Nanobody mutations at the surface of a Rieske domain protein

The target is a Rieske domain-containing protein: MARFVTVAKADSIQPGQMIKVEIDNLPVAVANVGGAFHAFDDTCTHEDCSLAEGELARTVVTCPCHFAEFDIRTGAVLAPPATVPLKVYPVRVQGNDLQVEF

The starting binder is a nanobody of 119 residues: QVQLVESGGGLVQAGGSLRLSCAASGSISNAYIMGWYRQAPGKQRELVAAISSKGFIYYADSVKGRFTISRDNAKNTVYLQMNSLKPGDTAVYYCNLKAVEDDELADYWGQGTQVTVSS

Numbering runs sequentially along each chain, not by an antibody scheme. The site on the target combines exposed nonpolar groups, including Ala57, Pro64 and Phe67, with charged ones, including Glu55, Arg58 and Glu69. At the start, the binder's CDR1 touches target Ala57, Thr62 and Phe67. CDR2 hydrogen-bonds to Glu55 and lies against Phe67, while CDR3 rests on Ala57 and Arg58. All structures, and all gains and losses described here, are computational estimates rather than measurements.

The first candidate is Ile33Val/Phe56Ile/Leu105Arg. Ile33 in CDR1 touches target Thr62 and Phe67, Phe56 in CDR2 covers Glu53, Pro64 and Phe67, and Leu105 in CDR3 meets Ala57 and Arg58. The combination is computed to be favorable and becomes the current lead. Val33 keeps Phe67, Ile56 lies against Gly54, Pro64 and Phe67, and Arg105 forms a salt bridge with Glu69 and touches Leu78. Binder Tyr32 gains target Val60 and a hydrogen bond to Glu69, though two backbone hydrogen bonds go elsewhere. Engaging Glu69 plausibly helps, but no single mutation can take the credit.

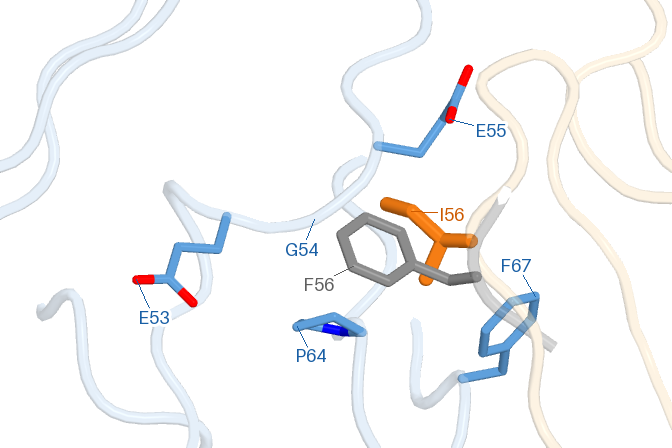
Phe56Ile near target Gly54, Pro64 and Phe67, with the old side chain gray, the new one orange and target residues blue. Here and below, any dashes link polar atoms that lie close in one sampled model; the discussion ignores those that don't recur across predictions.

Ser52Ile/Arg105Val replaces a CDR2 serine that hydrogen-bonds to target Glu55, along with the arginine paired with Glu69. It is computed to be strongly unfavorable, and no reliable complex emerges. Neither new side chain can offer a polar partner to a carboxylate, which may be why.

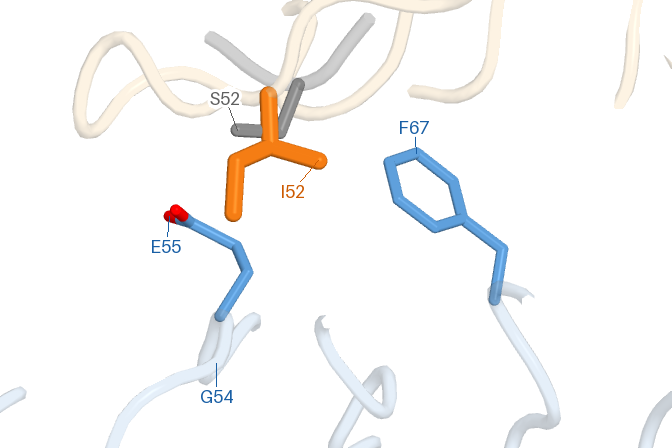
Ser52Ile beside target Gly54, Glu55 and Phe67.

Val33Ile/Ser52Thr/Ile56Arg alters three residues that all touch target Phe67. The computed effect is strongly unfavorable. Ile33 regains Thr62, and Arg56 bonds to Glu55 and the Glu53 backbone, but it leaves Pro64 and Phe67, and Thr52 lacks the serine's hydrogen bond. The new salt bridge apparently cannot repay those losses.

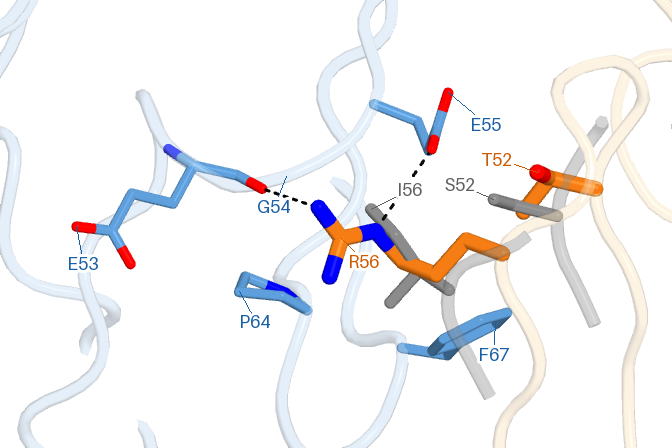
Ile56Arg and Ser52Thr with target Glu53, Glu55, Pro64 and Phe67.

Val33Phe/Val100Ile enlarges the valine on target Phe67 and a CDR3 valine on Ala57 and Arg58. This pair is computed to be unfavorable. Both residues keep the same partners, so the contacts do not explain the decline.

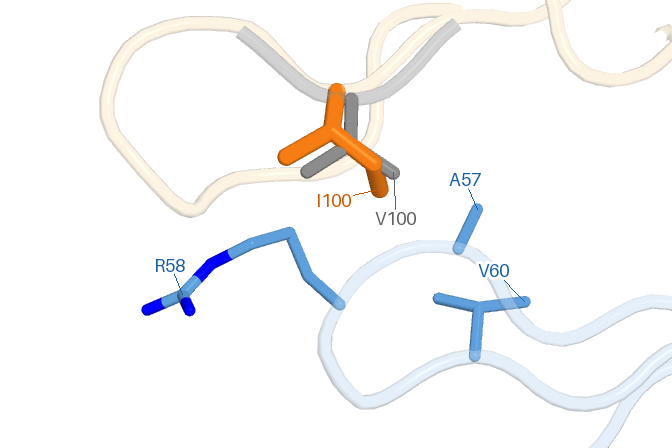
Val100Ile near target Ala57, Arg58 and Val60.

In Val33Trp/Lys98Tyr/Asp103Gln, the valine on target Phe67 changes together with two CDR3 residues, Lys98 and Asp103, which form salt bridges with target Glu69 and Arg58 respectively. The result is computed to be strongly unfavorable, with no dependable binding geometry. Losing two charge pairs could be responsible, as could the bulk of tryptophan.

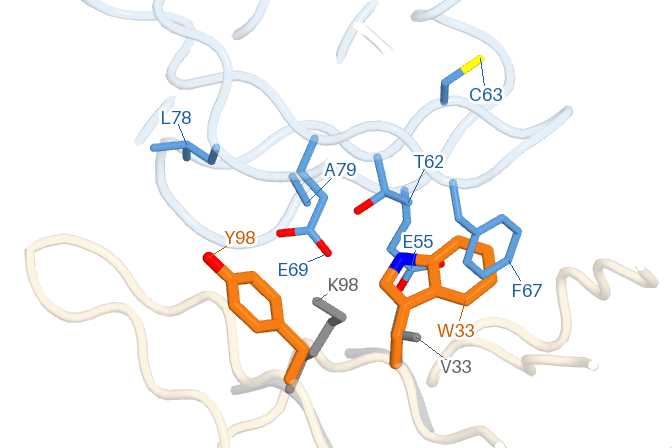
Lys98Tyr and Val33Trp laid onto the earlier design's pose, near target Thr62, Phe67 and Glu69.

Val33Pro/Ile57Leu/Tyr58Phe again works around target Phe67. Val33 touches it, binder Ile57 only grazes it and Pro64, and binder Tyr58 lies against it and His66. Computation rates the set strongly unfavorable and cannot place the binder with confidence. Proline may distort CDR1, though the two milder mutations are not cleared.

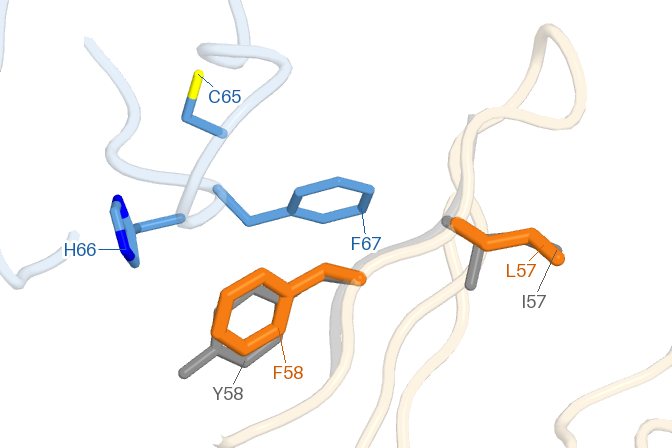
Tyr58Phe and Ile57Leu laid onto the earlier design's pose, beside target Cys65, His66 and Phe67.

Ala50Val/Ile56Glu/Ile57Arg changes three CDR2 residues: Ala50 on target Phe67, Ile56 on Gly54, Pro64 and Phe67, and the peripheral Ile57. It is computed to be highly unfavorable, and the docking is uncertain. A glutamate at 56 would put negative charge on a nonpolar patch near target Glu53 and Glu55, a likely liability.

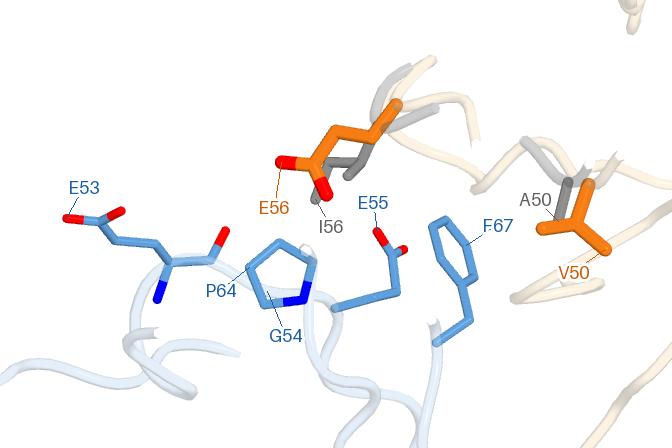
Ile56Glu and Ala50Val near target Glu53, Glu55, Pro64 and Phe67.

Val100Tyr changes only the valine resting on target Ala57 and Arg58. The mutation is computed to be unfavorable. The tyrosine reaches Val60 and hydrogen-bonds to Thr59 and the Ala57 backbone, but binder Tyr32 loses its hold on Glu69. A gain in one loop seems to come at its neighbor's expense.

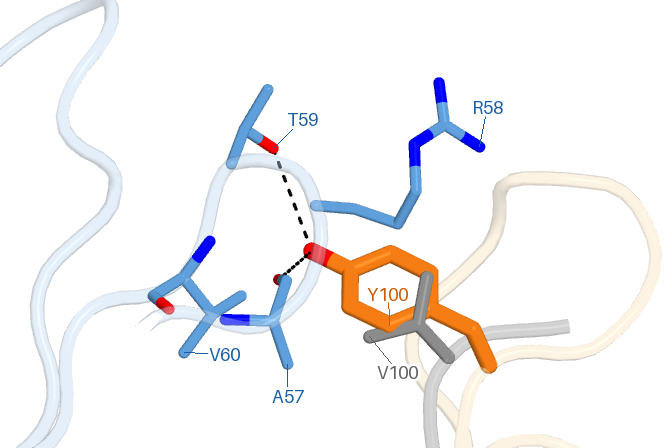
Val100Tyr with target Ala57, Arg58, Thr59 and Val60.

Val100Leu puts an aliphatic side chain at the same spot, over target Ala57 and Arg58. Here the computed change is strongly unfavorable. Leucine keeps both partners and binder Tyr58 even gains target Cys65, so the contacts offer no explanation. The position may prefer valine's compact shape.

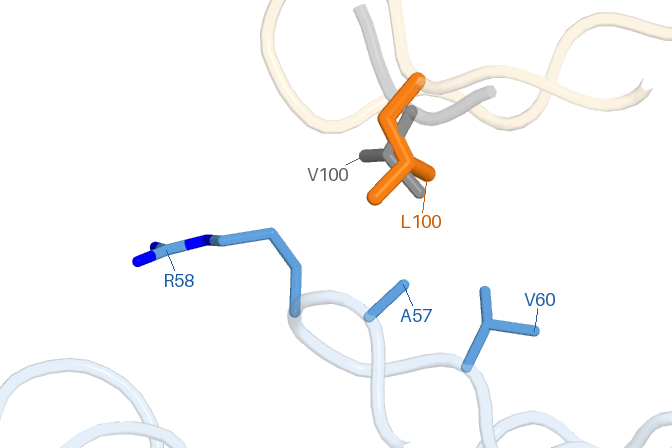
Val100Leu near target Ala57, Arg58 and Val60.

Tyr32Glu/Ile56Thr replaces the CDR1 tyrosine that spans target Ala57, Val60 and Glu69, and the isoleucine on Gly54, Pro64 and Phe67. The pair is computed to be strongly unfavorable and yields no trustworthy complex. Both mutations remove nonpolar surface, and Glu32 would probably repel Glu69.

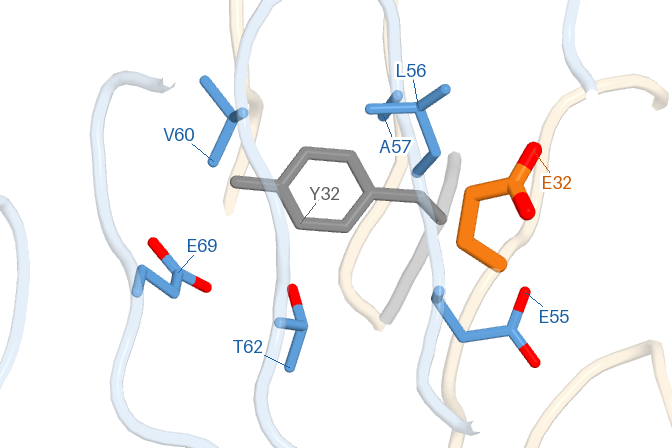
Tyr32Glu among target Glu55, Ala57, Val60 and Glu69.

Tyr32Met tests that tyrosine alone, including its hydrogen bond to target Glu69. It too is computed to be strongly unfavorable, without a settled orientation for the binder. A flexible hydrophobic side chain is apparently not enough, which suggests that the ring, the hydroxyl or both matter.

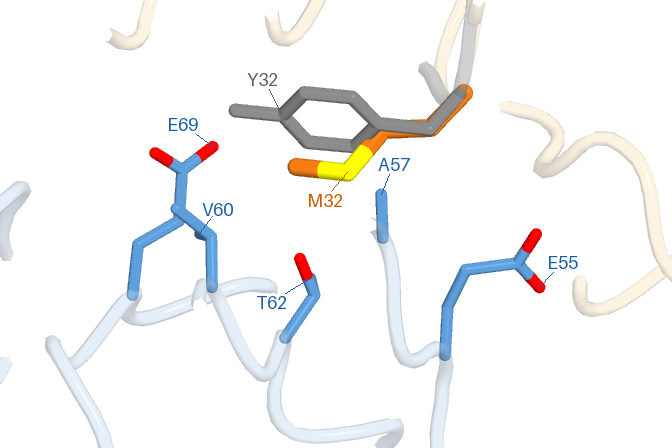
Tyr32Met near target Ala57, Val60 and Glu69.

Ala106Leu changes a CDR3 residue with no persistent contact with the target. It is computed to be favorable and is carried forward in the current lead. Leucine makes no lasting contact either, so any benefit is presumably indirect, perhaps through support of the loop that presents Arg105.

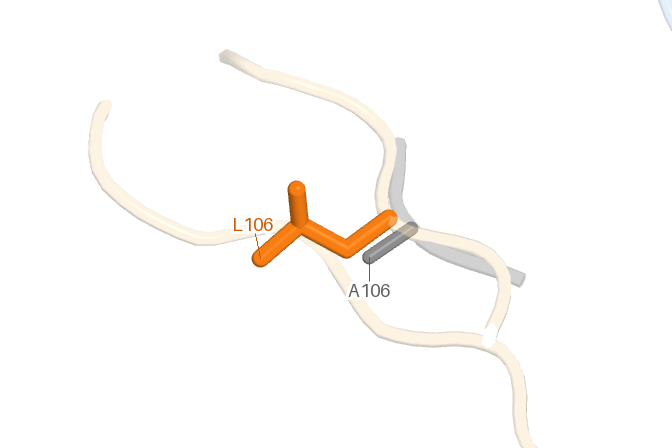
Ala106Leu, with no target residue close enough to be drawn.

Tyr58Trp/Arg105His alters the binder tyrosine on target His66 and Phe67, and the arginine on Glu69 and Leu78. The computed outcome is strongly unfavorable, and the complex is poorly defined. Histidine, shorter and mostly neutral, is unlikely to keep the salt bridge, and tryptophan may fit badly.

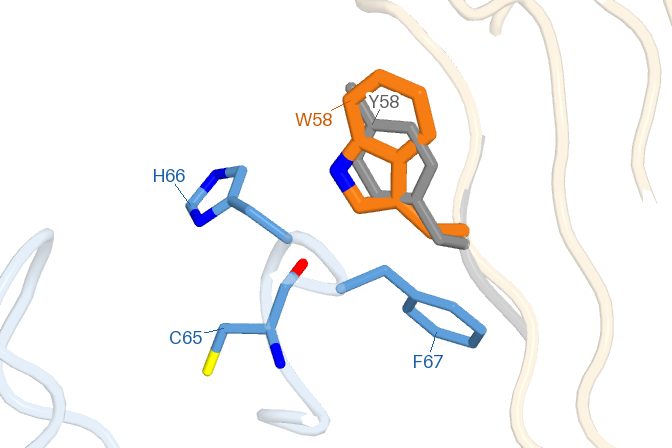
Tyr58Trp beside target Cys65, His66 and Phe67.

Ser52Phe/Arg105Tyr puts aromatic rings in place of the residues bonded to target Glu55 and Glu69. This is computed to be strongly unfavorable, again without a credible arrangement of the two proteins. As with Ser52Ile/Arg105Val, both acids lose a partner, and the two costs cannot be separated.

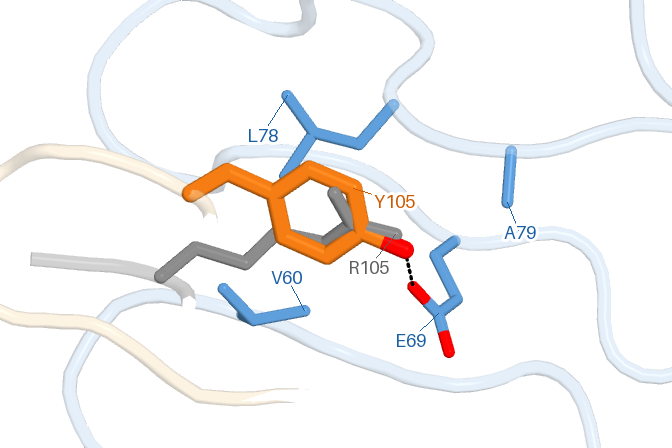
Arg105Tyr near target Val60, Glu69, Leu78 and Ala79.

Ile51Val/Asp107Glu involves a CDR2 residue that just brushes target Phe67 and a CDR3 residue with no stable target contact. Together they are computed to be favorable, and both join the current lead. Val51 still only brushes Phe67 and Glu107 stays off the interface, so the contacts leave this gain unexplained.

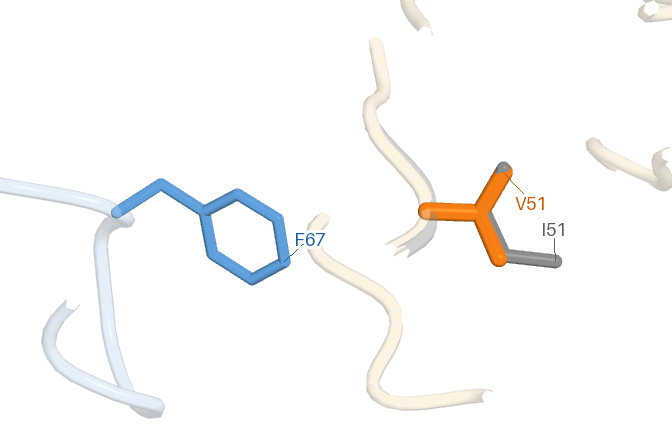
Ile51Val with target Phe67.

Tyr32Pro/Tyr58Phe/Val100Asp changes the tyrosine on target Ala57, Val60 and Glu69, the tyrosine on His66 and Phe67, and Val100, which now touches Val60 as well as Ala57 and Arg58. The candidate is computed to be strongly unfavorable. Phe58 keeps its partners and adds Cys65, but Pro32 retains only Ala57, and Asp100 touches only Arg58, without a salt bridge. Binder Arg105 also leaves target Leu78. Uncovering the Ala57 and Val60 patch and losing a bond to Glu69 are the likely costs.

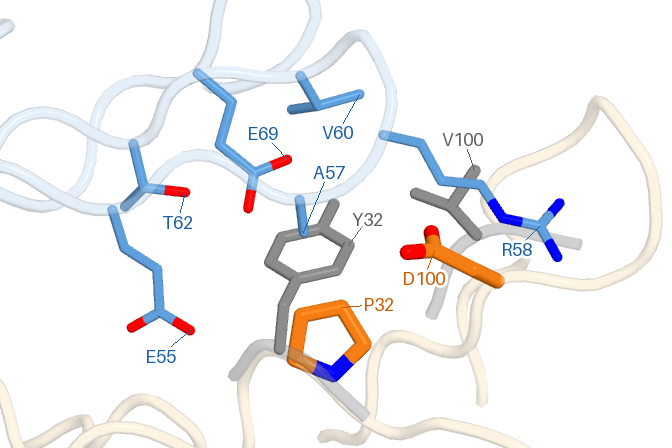
Tyr32Pro and Val100Asp near target Ala57, Arg58, Val60 and Glu69.

Val100Trp places the largest side chain where valine meets target Ala57, Arg58 and Val60. The effect is computed to be strongly unfavorable. Tryptophan keeps all three and hydrogen-bonds to the Ala57 backbone, and new contacts appear elsewhere. However, binder Tyr32 loses target Glu69, as it does with Val100Tyr, and binder Lys54 loses its bond to the target Gly54 backbone. A large ring here seems to disturb the surrounding interface.

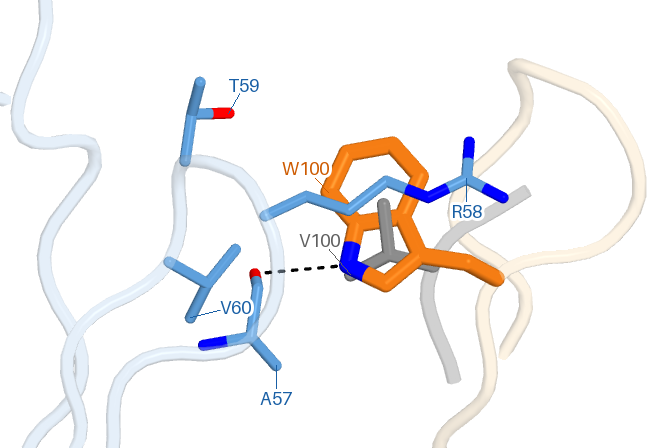
Val100Trp with target Ala57, Arg58, Thr59 and Val60.

Val33Leu/Ser52Asn/Lys98Tyr replaces binder partners of target Phe67, Glu55 and Glu69 respectively. It is computed to be strongly unfavorable, leaving the binding mode unresolved. The Lys98 salt bridge is necessarily lost, and the longer residues at 33 and 52 may crowd the interface.

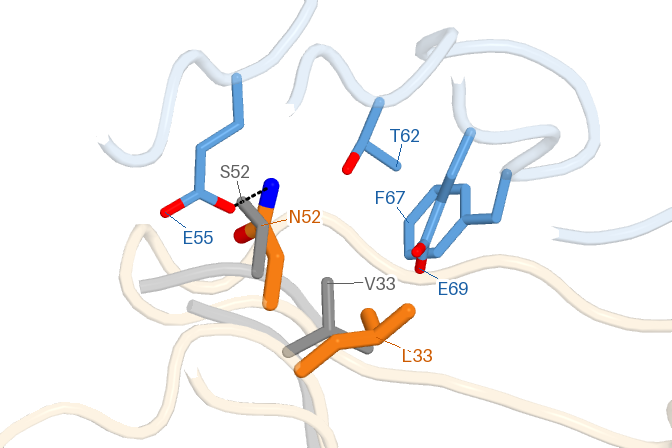
Ser52Asn and Val33Leu near target Glu55, Thr62, Phe67 and Glu69.

The best design overall carries Ile33Val/Ile51Val/Phe56Ile/Leu105Arg/Ala106Leu/Asp107Glu. It is computed to be far more favorable than the start, and its interface is predicted with confidence. Its sequence is: QVQLVESGGGLVQAGGSLRLSCAASGSISNAYVMGWYRQAPGKQRELVAAVSSKGIIYYADSVKGRFTISRDNAKNTVYLQMNSLKPGDTAVYYCNLKAVEDDERLEYWGQGTQVTVSS

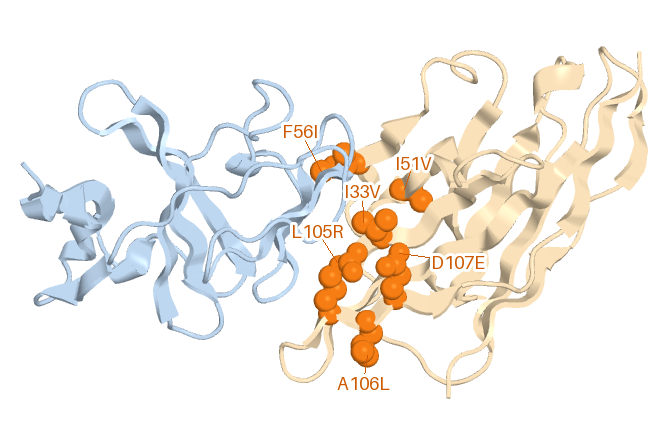
The final complex, with the target pale blue, the binder pale orange and side chains that differ from the start as orange spheres.

The predictions favor a binder that covers target Phe67 and Pro64 with modest nonpolar side chains, here Val33, Ala50 and Ile56, with Tyr58 against His66 and Phe67. They also favor partners for the target's charges: Ser52, Ser53 and Lys54 hydrogen-bonding to Glu55, Lys98 and Arg105 pairing with Glu69, and Asp103 pairing with Arg58. Most evidence for these preferences comes from combined mutations. Single mutations make the clearest case for Tyr32, which links the target's Ala57 and Val60 patch to Glu69, and for a compact valine at 100.

The predictions disfavor charge at binder position 56, larger residues at 52 or 100, and removing the basic residues that face Glu69. Added contacts are a poor bargain when they displace existing ones. With the interface preserved, changes at its margins, such as Leu106 and the Val51 and Glu107 pair, can still be computed to be favorable.